Fitting a small binder to the edge of chorismate lyase

The target is chorismate lyase from Rhodocyclales, a bacterial enzyme that makes 4-hydroxybenzoate from chorismate. The structures and binding effects described here all come from computation; none has been measured in the laboratory.

Target sequence: MALRESRKQSRRLQGRSRGSHWHPLGKALKPPVHLRPWLLESGSLTRRLQRHFGKINVRVLHQALGQPYNDEGSGRLPLAVVRAVVLSADDEKPLVVAHSVLAARPRGALSVMFNKLGKQALGSLLFARRGFVRCQREWAFLDKRHPLYRLTRVQLGGRTPDRVWARRAVFSQSRNPEQSVQVTEVFCIG

The starting design is an 84-residue minibinder with two short strands and helices behind them.

Starting design: MKFIADFFEDGTIKLKVPFDENLSEKEQREKVIDFIILLASHMKKKGVPFEKNKKLLRHLLSFFFSKEATEKILKKMEEALKEN

This is the structural model for those sequences.
């Protein structure tokens, strides 16, 4: 167990005052041409990665009960089930860093089910599952003030670009919108 | 991954509580109780406000305990933090 203290006000609170960097997918931003097919992928991102790079490995960075980032989730609950993974090519070069937020209030069984999904990409499972509708598709150009940029920098090591391209969407059930998952993907491709 | 509590100068707490598939539900509850005891001790020592963090703590406990047990634990925490 770790108890950690900060002598300064949270940087997340300062970042909160700057507003959203997220725009509707396809709007307001001009990503590099080589990233547009990935950002705009309407089908399974994992399948597209497999076609292009071959075998895709999934590494789970963490799965925990914790606070979503300031720009994630509905904000109804202070805690959510959060999951971070890295998708990499067979040479272990990171291709995508994904962060997922389960907005529903799960009973203990839900957390056990999440752990039993193993090392699969959550977006792929949700895409294939009936009853979930992908909505609120957005993209952003994130810098060091965003915690997902900082998580990505740890995975890339040394020379990380000053900004990273990301997309996100909400997977929701039409009859139970509280049972939704927000998935954010940062692209490290090339 | 460890249980983590981050304490900020504005009196807020941020938590990260990993799920451990190798523990029974009883064992997970025991670890959460151990964590709560450690949190309460630190909050008292540093003067971290209970009321500012009560909603967060209720939500954490509600994942692992019944509504009745959650409120009893919260009441005990509040009483311990008010003690001189």
């Amino acid at each position: 167990m770790a108890l950690r203290e900060s002598r300064k006000q949270s940087r997340r609170l300062q970042g909160r005052s700057r507003g959203s960097h997220w725009h509707p997918l396809g709007k307001a931003l001009k990503p590099p041409v080589h990233l547009r097919p990935w950002l705009l992928e309407s089908g399974s991102l994992t399948r597209r990665l497999q076609r292009h790079f071959g075998k895709i490995n999934v590494r789970v960075l963490h799965q925990a009960l914790g606070q979503p980032y300031n720009d994630e989730g509905s904000g109804r609950l202070p805690l959510a089930v959060v999951r971070a993974v890295v998708l990499s090519a067979d040479d272990e070069k990171p291709l995508v860093v994904a962060h997922s937020v389960l907005a529903a209030r799960p009973r203990g069984a839900l957390s056990v089910m999440f752990n039993k999904l193993g090392k699969q990409a959550l977006g792929s499972l949700l895409f294939a599952r009936r009853g979930f509708v992908r909505c609120q598709r957005e993209w952003a150009f994130l810098d060091k003030r965003h915690p997902l940029y900082r998580l990505t920098r740890v995975q890339l090591g040394g020379r990380t670009p000053d900004r990273v391209w990301a997309r996100r969407a909400v997977f929701s059930q039409s009859r139970n919108p509280e049972q939704s998952v927000q998935v954010t993907e940062v692209f490290c491709i090339g | 991954m460890k249980f983590i509590a981050d304490f900020f100068e504005d009196g807020t707490i941020k938590l990260k509580v990993p799920f451990d598939e190798n523990l029974s539900e009883k064992e997970q509850r025991e670890k959460v109780i151990d964590f709560i005891i450690l949190l309460a001790s630190h909050m008292k020592k540093k003067g971290v406000p209970f009321e500012k963090n009560k909603k967060l703590l209720r939500h954490l406990l509600s994942f692992f305990f019944s509504k009745e047990a959650t409120e009893k634990i919260l009441k005990k925490m509040e009483e311990a933090l008010k003690e001189n």

In the modelled complex, the binder's first strand, around Ile4 to Phe8, runs along the target's N-terminal segment, pairing backbone to backbone with target Ala2, Arg4 and Ser6. Binder Asp6 adds a salt bridge to target Arg4. The second strand, around Ile13 to Val17, lies by target Ala64, Leu65 and Gln67. The first helix places Phe35 and Leu38 on target Met1, while the second sets Lys55, Leu56 and His59 against the target loop at Leu77, Pro78 and Leu79. This design is the first current lead, and each step below is tried on whichever lead stands at that point.

Q: Step 1 combines L38F and K46Y, both on the first helix. Leu38 packs on target Met1, and Lys46 sits loosely near target Glu5. Do two aromatic rings help?

A: The pair ranks worse, so the starting design stays the current lead. Phe38 moves to target Leu3, Arg4 and Glu5, and Tyr46 reaches target Arg7. Meanwhile, binder Ala5 loses its backbone hydrogen bond with target Ala2, and Phe8 loses target Ser6. The bulkier rings may gain contacts at the first strand's expense, but the two substitutions cannot be separated here.

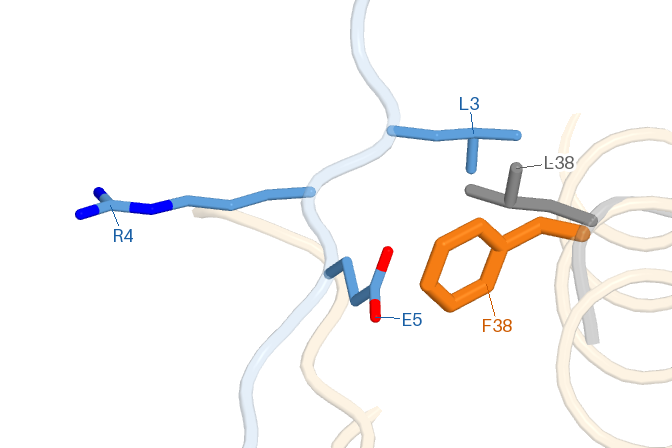
L38F, with the old side chain in gray, the new one in orange and target residues Leu3, Arg4 and Glu5 in blue. Throughout, dashed lines are the polar contacts of just the one model drawn; the text counts only contacts that most of the models share.

Q: Step 2 is F3P. Phe3 lies just before the first strand, packing on target Met1 and sharing a backbone hydrogen bond with target Ala2. Can proline stand in?

A: This is a large predicted loss, and the current lead is unchanged. The model no longer places the residue with any confidence, so there are no new contacts to read. Proline has no backbone N-H and a restricted backbone, which probably suits a strand-pairing position poorly.

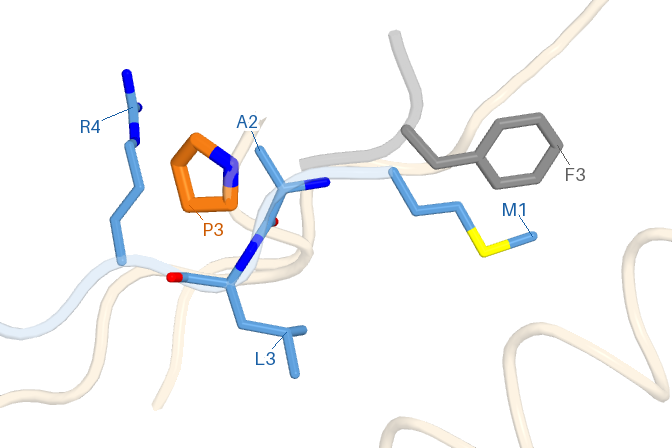
F3P, the variant laid onto the earlier design's pose, with target residues Met1, Ala2, Leu3 and Arg4.

Q: Step 3 joins I4L and A5G in the first strand. Ile4 packs on target Arg4, and Ala5 pairs through its backbone with target Ala2 and Arg4. Does the strand tolerate both changes?

A: The double variant is predicted to weaken binding severely, and it is not carried forward. Neither new residue holds a lasting contact, the pose shifts, and binder Phe3 also loses target Met1 and Ala2. New contacts from the second helix to target Leu79 do not make up for this. Glycine's flexibility may loosen the strand, though the share of each substitution is unknown.

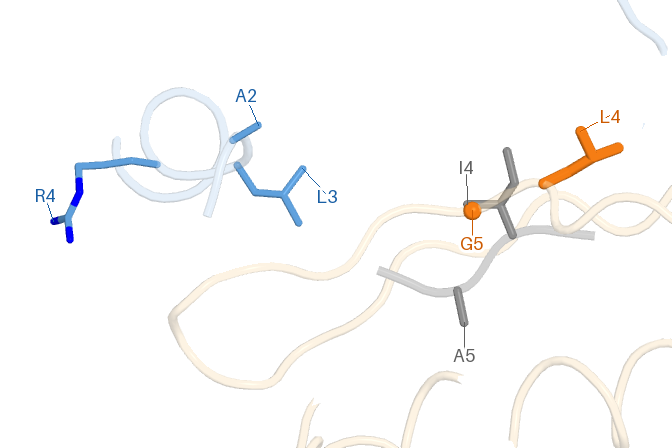
A5G and I4L, with target residues Ala2, Leu3 and Arg4.

Q: Step 4 is K31L, on the first helix, where Lys31 only grazes target Met1. Does a greasy side chain do more there?

A: By the model, this version is less likely to bind, and the current lead holds. Leu31 grazes Met1 just as lysine did, so the local contacts do not explain the result. Farther away, binder Leu15 loses its backbone hydrogen bond to target Gln67, and His59 loses its bond to the backbone of target Leu79, while Phe64 gains target Leu65.

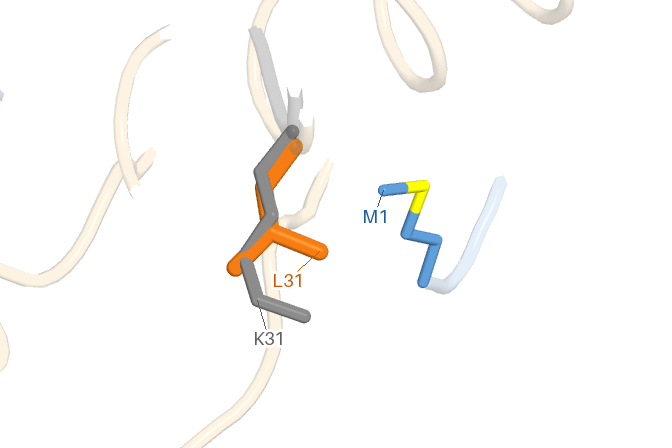
K31L, with target residue Met1.

Q: Step 5 returns to position 3 with F3M. Can a flexible, nonpolar chain replace the ring?

A: The model sees practically no difference, so the current lead remains. Met3 still packs on target Met1 and keeps the backbone hydrogen bond with target Ala2. Both side chains are large and nonpolar, which is probably enough at this spot.

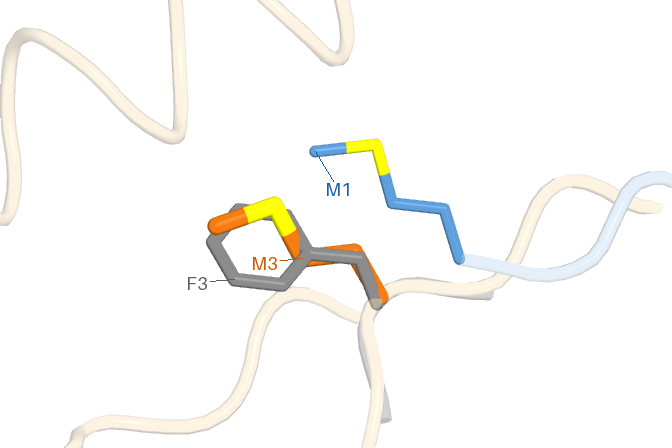
F3M, with target residue Met1.

Q: Step 6 is F7I, in the middle of the first strand. Phe7 packs on target Leu3 while its backbone pairs with target Arg4 and Ser6. Is isoleucine a fair swap?

A: It is expected to be a weaker binder, and Phe7 stays. The backbone pairing survives, but the packing on Leu3 disappears. Elsewhere, binder Glu9 gains a backbone bond with target Ser6 and Lys46 a salt bridge with target Glu5, without rescuing the ranking. Isoleucine is smaller than phenylalanine and probably covers Leu3 less well.

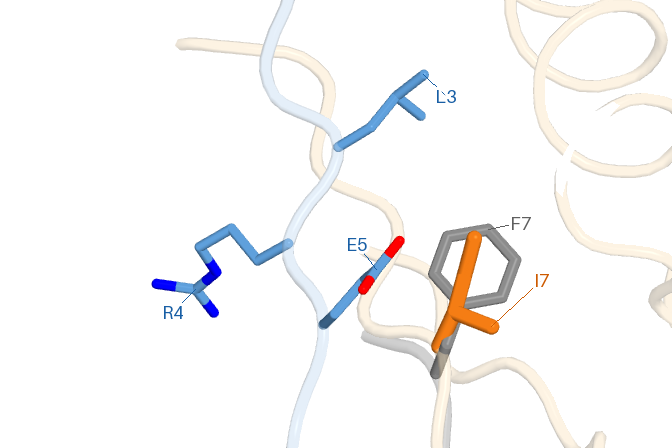
F7I, with target residues Leu3, Arg4 and Glu5.

Q: Step 7 pairs L38H on the first helix with L60F on the second. Leu38 packs on target Met1, and Leu60 has only weak contact with target Leu65 and Leu79. What does the combination do?

A: The outcome is a predicted loss, and neither substitution is kept. His38 still covers Met1, and Phe60 now packs firmly on Leu65 and Leu79. However, binder Phe3 leaves Met1, and Leu15 gives up its backbone hydrogen bond to target Gln67. Those losses may outweigh the new packing, but the pair does not show which change is responsible.

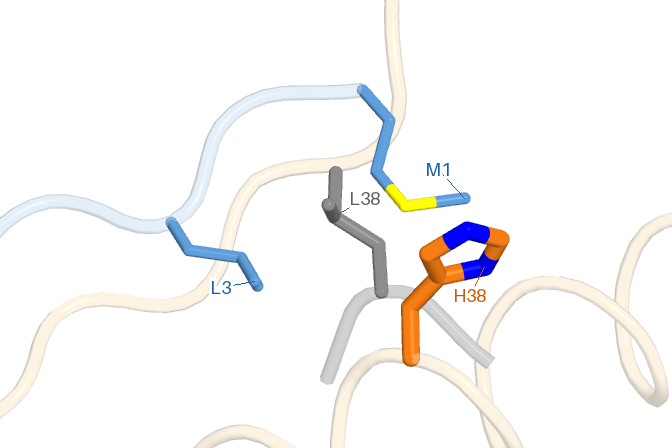
L38H, with target residues Met1 and Leu3.

Q: Step 8 is F8L, at the end of the first strand, where Phe8 packs on target Ser6 and Ser10. Does losing the ring matter?

A: Predicted binding stays level, and the current lead is retained. Leu8 keeps no lasting contact with the target, yet the ranking barely moves. The packing of Phe8 on two small polar serines was perhaps worth little.

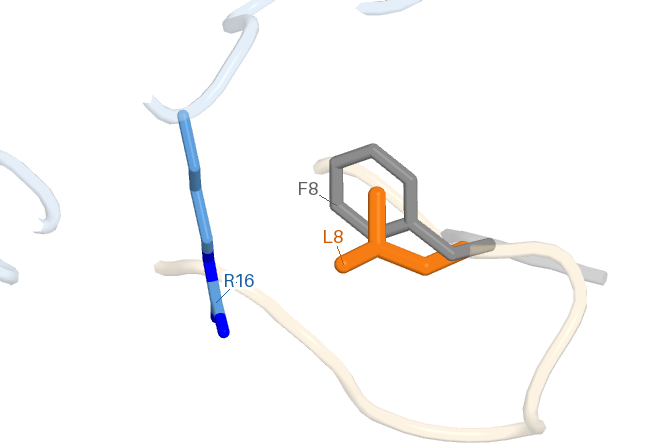
F8L, the old binder laid onto the new pose, with target residue Arg16.

Q: Step 9 is E21D, in a loop where Glu21 has no lasting contact with the target. Does shortening it change anything?

A: The two versions rank about equally, and Glu21 stays. Aspartate has no lasting contact either. The charge is the same and the interface is elsewhere, so a flat result is unsurprising.

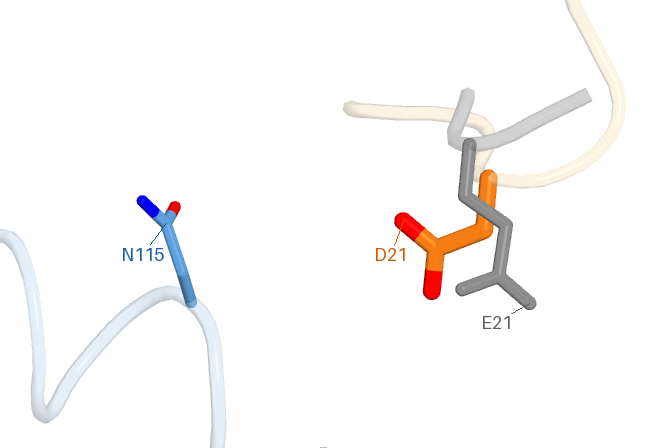
E21D, with target residue Asn115.

Q: Step 10 brings back K46Y, this time with L56F on the second helix. Leu56 packs on target Pro78 and Leu79. Does a larger ring suit that loop?

A: The pair ranks far worse, leaving the current lead in place. The model gives neither new residue a trustworthy position, so the contacts cannot explain the drop. Nor can the blame be divided between the two.

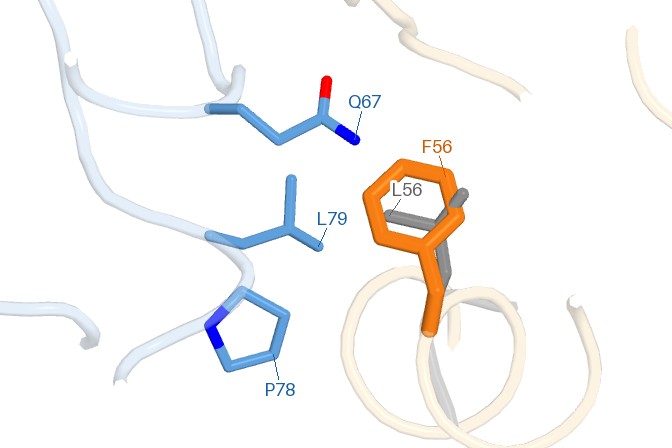
L56F, with target residues Gln67, Pro78 and Leu79.

Q: Step 11 is K16M, in the second strand, where Lys16 packs on target Ala64. Is a nonpolar chain better here?

A: Yes, this is a predicted gain, and the K16M design becomes the current lead. Met16 packs on target His62 as well as Ala64, and binder Leu60 now packs on target Leu79. Methionine is long like lysine but uncharged, which probably suits a neighbor as nonpolar as Ala64.

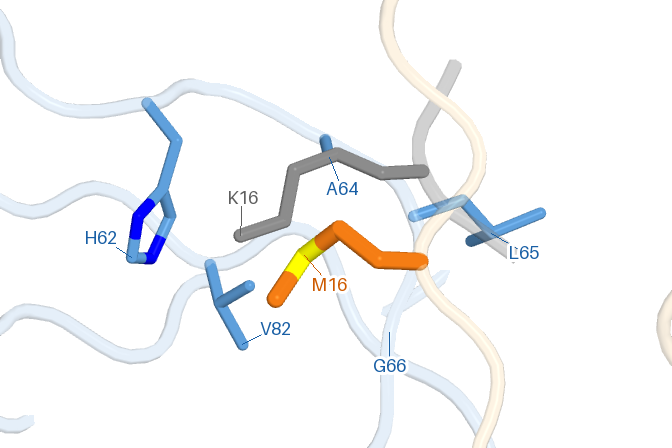
K16M, with target residues His62, Ala64, Leu65, Gly66 and Val82.

Q: Step 12 is F63W, on the second helix. In the current lead, Phe63 packs on target Leu65, Ala104 and Arg105. Does a wider ring hold on better?

A: No real change is predicted, so Phe63 stays. Trp63 keeps Leu65 and Arg105, adds target Val81 and Pro106, and gains a backbone hydrogen bond to Arg105. It gives up Ala104, and binder Leu60 loses target Leu79. The gains and losses may roughly cancel.

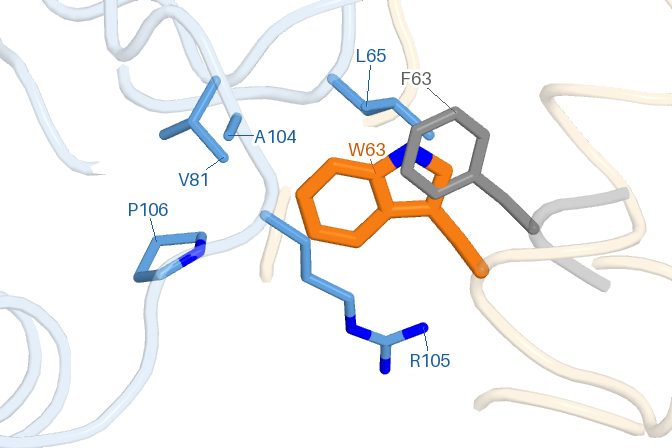
F63W, with target residues Leu65, Val81, Ala104, Arg105 and Pro106.

Q: Step 13 combines L38F with H59Q. Leu38 has no lasting contact in the current lead, while His59 packs on target Leu77, Pro78 and Leu79 and bonds to the backbone of Leu79. Can both be exchanged?

A: They can, with no clear effect on predicted binding, and the current lead stands. Phe38 reaches target Met1 and Leu3. Gln59 loses Leu77 but keeps Pro78, Leu79 and the hydrogen bond. Glutamine is also polar, which may be why that bond survives.

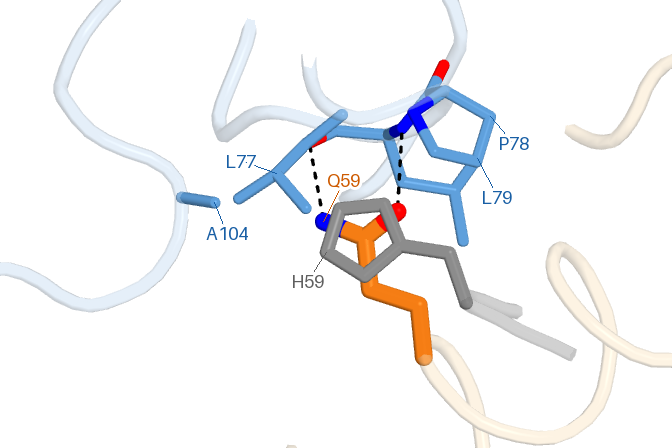
H59Q, with target residues Leu77, Pro78, Leu79 and Ala104.

Q: Step 14 joins F8Y in the first strand with F63I on the second helix. Phe8 packs on target Ser10 and Leu13, and Phe63 on target Leu65, Ala104 and Arg105. What follows?

A: The double variant is predicted to strengthen binding and becomes the current lead, carrying both substitutions. Tyr8 adds target Ser6 to its contacts, while Ile63 keeps all of Phe63's. Binder Asp10 also bonds to the backbone of target Ser10, though Met16 loses Ala64. Tyrosine's hydroxyl may suit the polar serines, but the gain belongs to the pair.

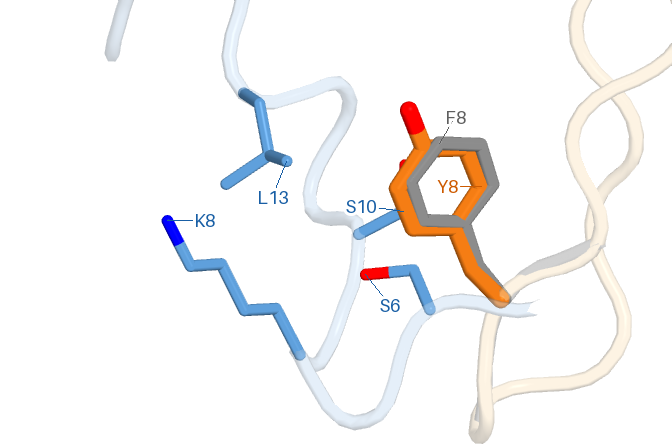
F8Y, the old binder laid onto the new pose, with target residues Ser6, Lys8, Ser10 and Leu13.

Q: Step 15 pairs K2I, near the binder's start, with K55D on the second helix. Lys2 packs on target Ala2. Lys55 packs on target Pro78 and bonds to the backbone of target Arg76. Are these lysines replaceable?

A: Not together: the variant ranks worse and is dropped. Ile2 still packs on Ala2, but Asp55 loses the hydrogen bond and nearly all contact with Pro78. Binder Lys14 also lets go of target Gln14. Aspartate is shorter than lysine and oppositely charged, a likely handicap at position 55, though K2I may contribute.

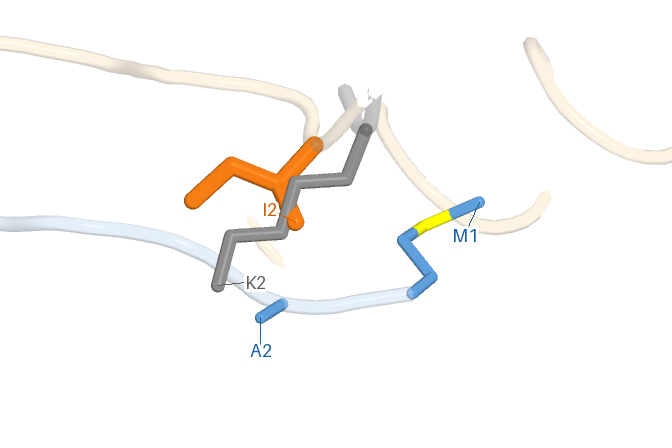
K2I, with target residues Met1 and Ala2.

The overall best is therefore the step 14 design, which differs from the start by K16M, F8Y and F63I. It ranks far better than the starting design, and its modelled interface is confident.

Final design: MKFIADFYEDGTIKLMVPFDENLSEKEQREKVIDFIILLASHMKKKGVPFEKNKKLLRHLLSIFFSKEATEKILKKMEEALKEN

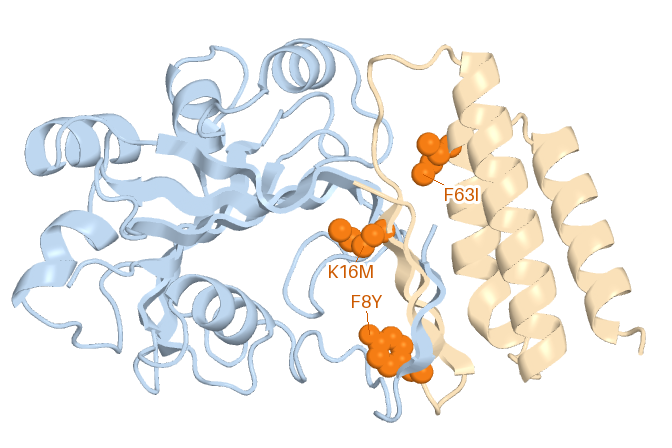
The whole final complex, with the target in pale blue, the binder in pale orange and the side chains that differ from the start as orange spheres.

What does this target want from a binder? The predictions favor a first strand that pairs cleanly with target residues 2 to 6. Position 3 accepts phenylalanine or methionine but not proline, and position 7 does better with phenylalanine than isoleucine. Ile4 and Ala5 are best left alone, since changing both is costly. At position 8, leucine matches phenylalanine; tyrosine looks promising, but was tested only alongside F63I.

In the second strand, position 16 favors methionine over lysine, the one gain traced to a single substitution. On the second helix, position 63 needs a sizeable nonpolar side chain: tryptophan equals phenylalanine, and isoleucine appears in the best pair. Near the target's Pro78 loop, Lys55, Leu56 and a polar residue at 59 are sensible to keep, although the losses at 55 and 56 came in pairs.

Lysine is preferred at position 31, for reasons the contacts do not show. K46Y is best avoided, with some doubt, as it appears in two losing pairs. L38F gives mixed results depending on its partner. Finally, added contacts are no guarantee: several variants gain packing and still rank no better.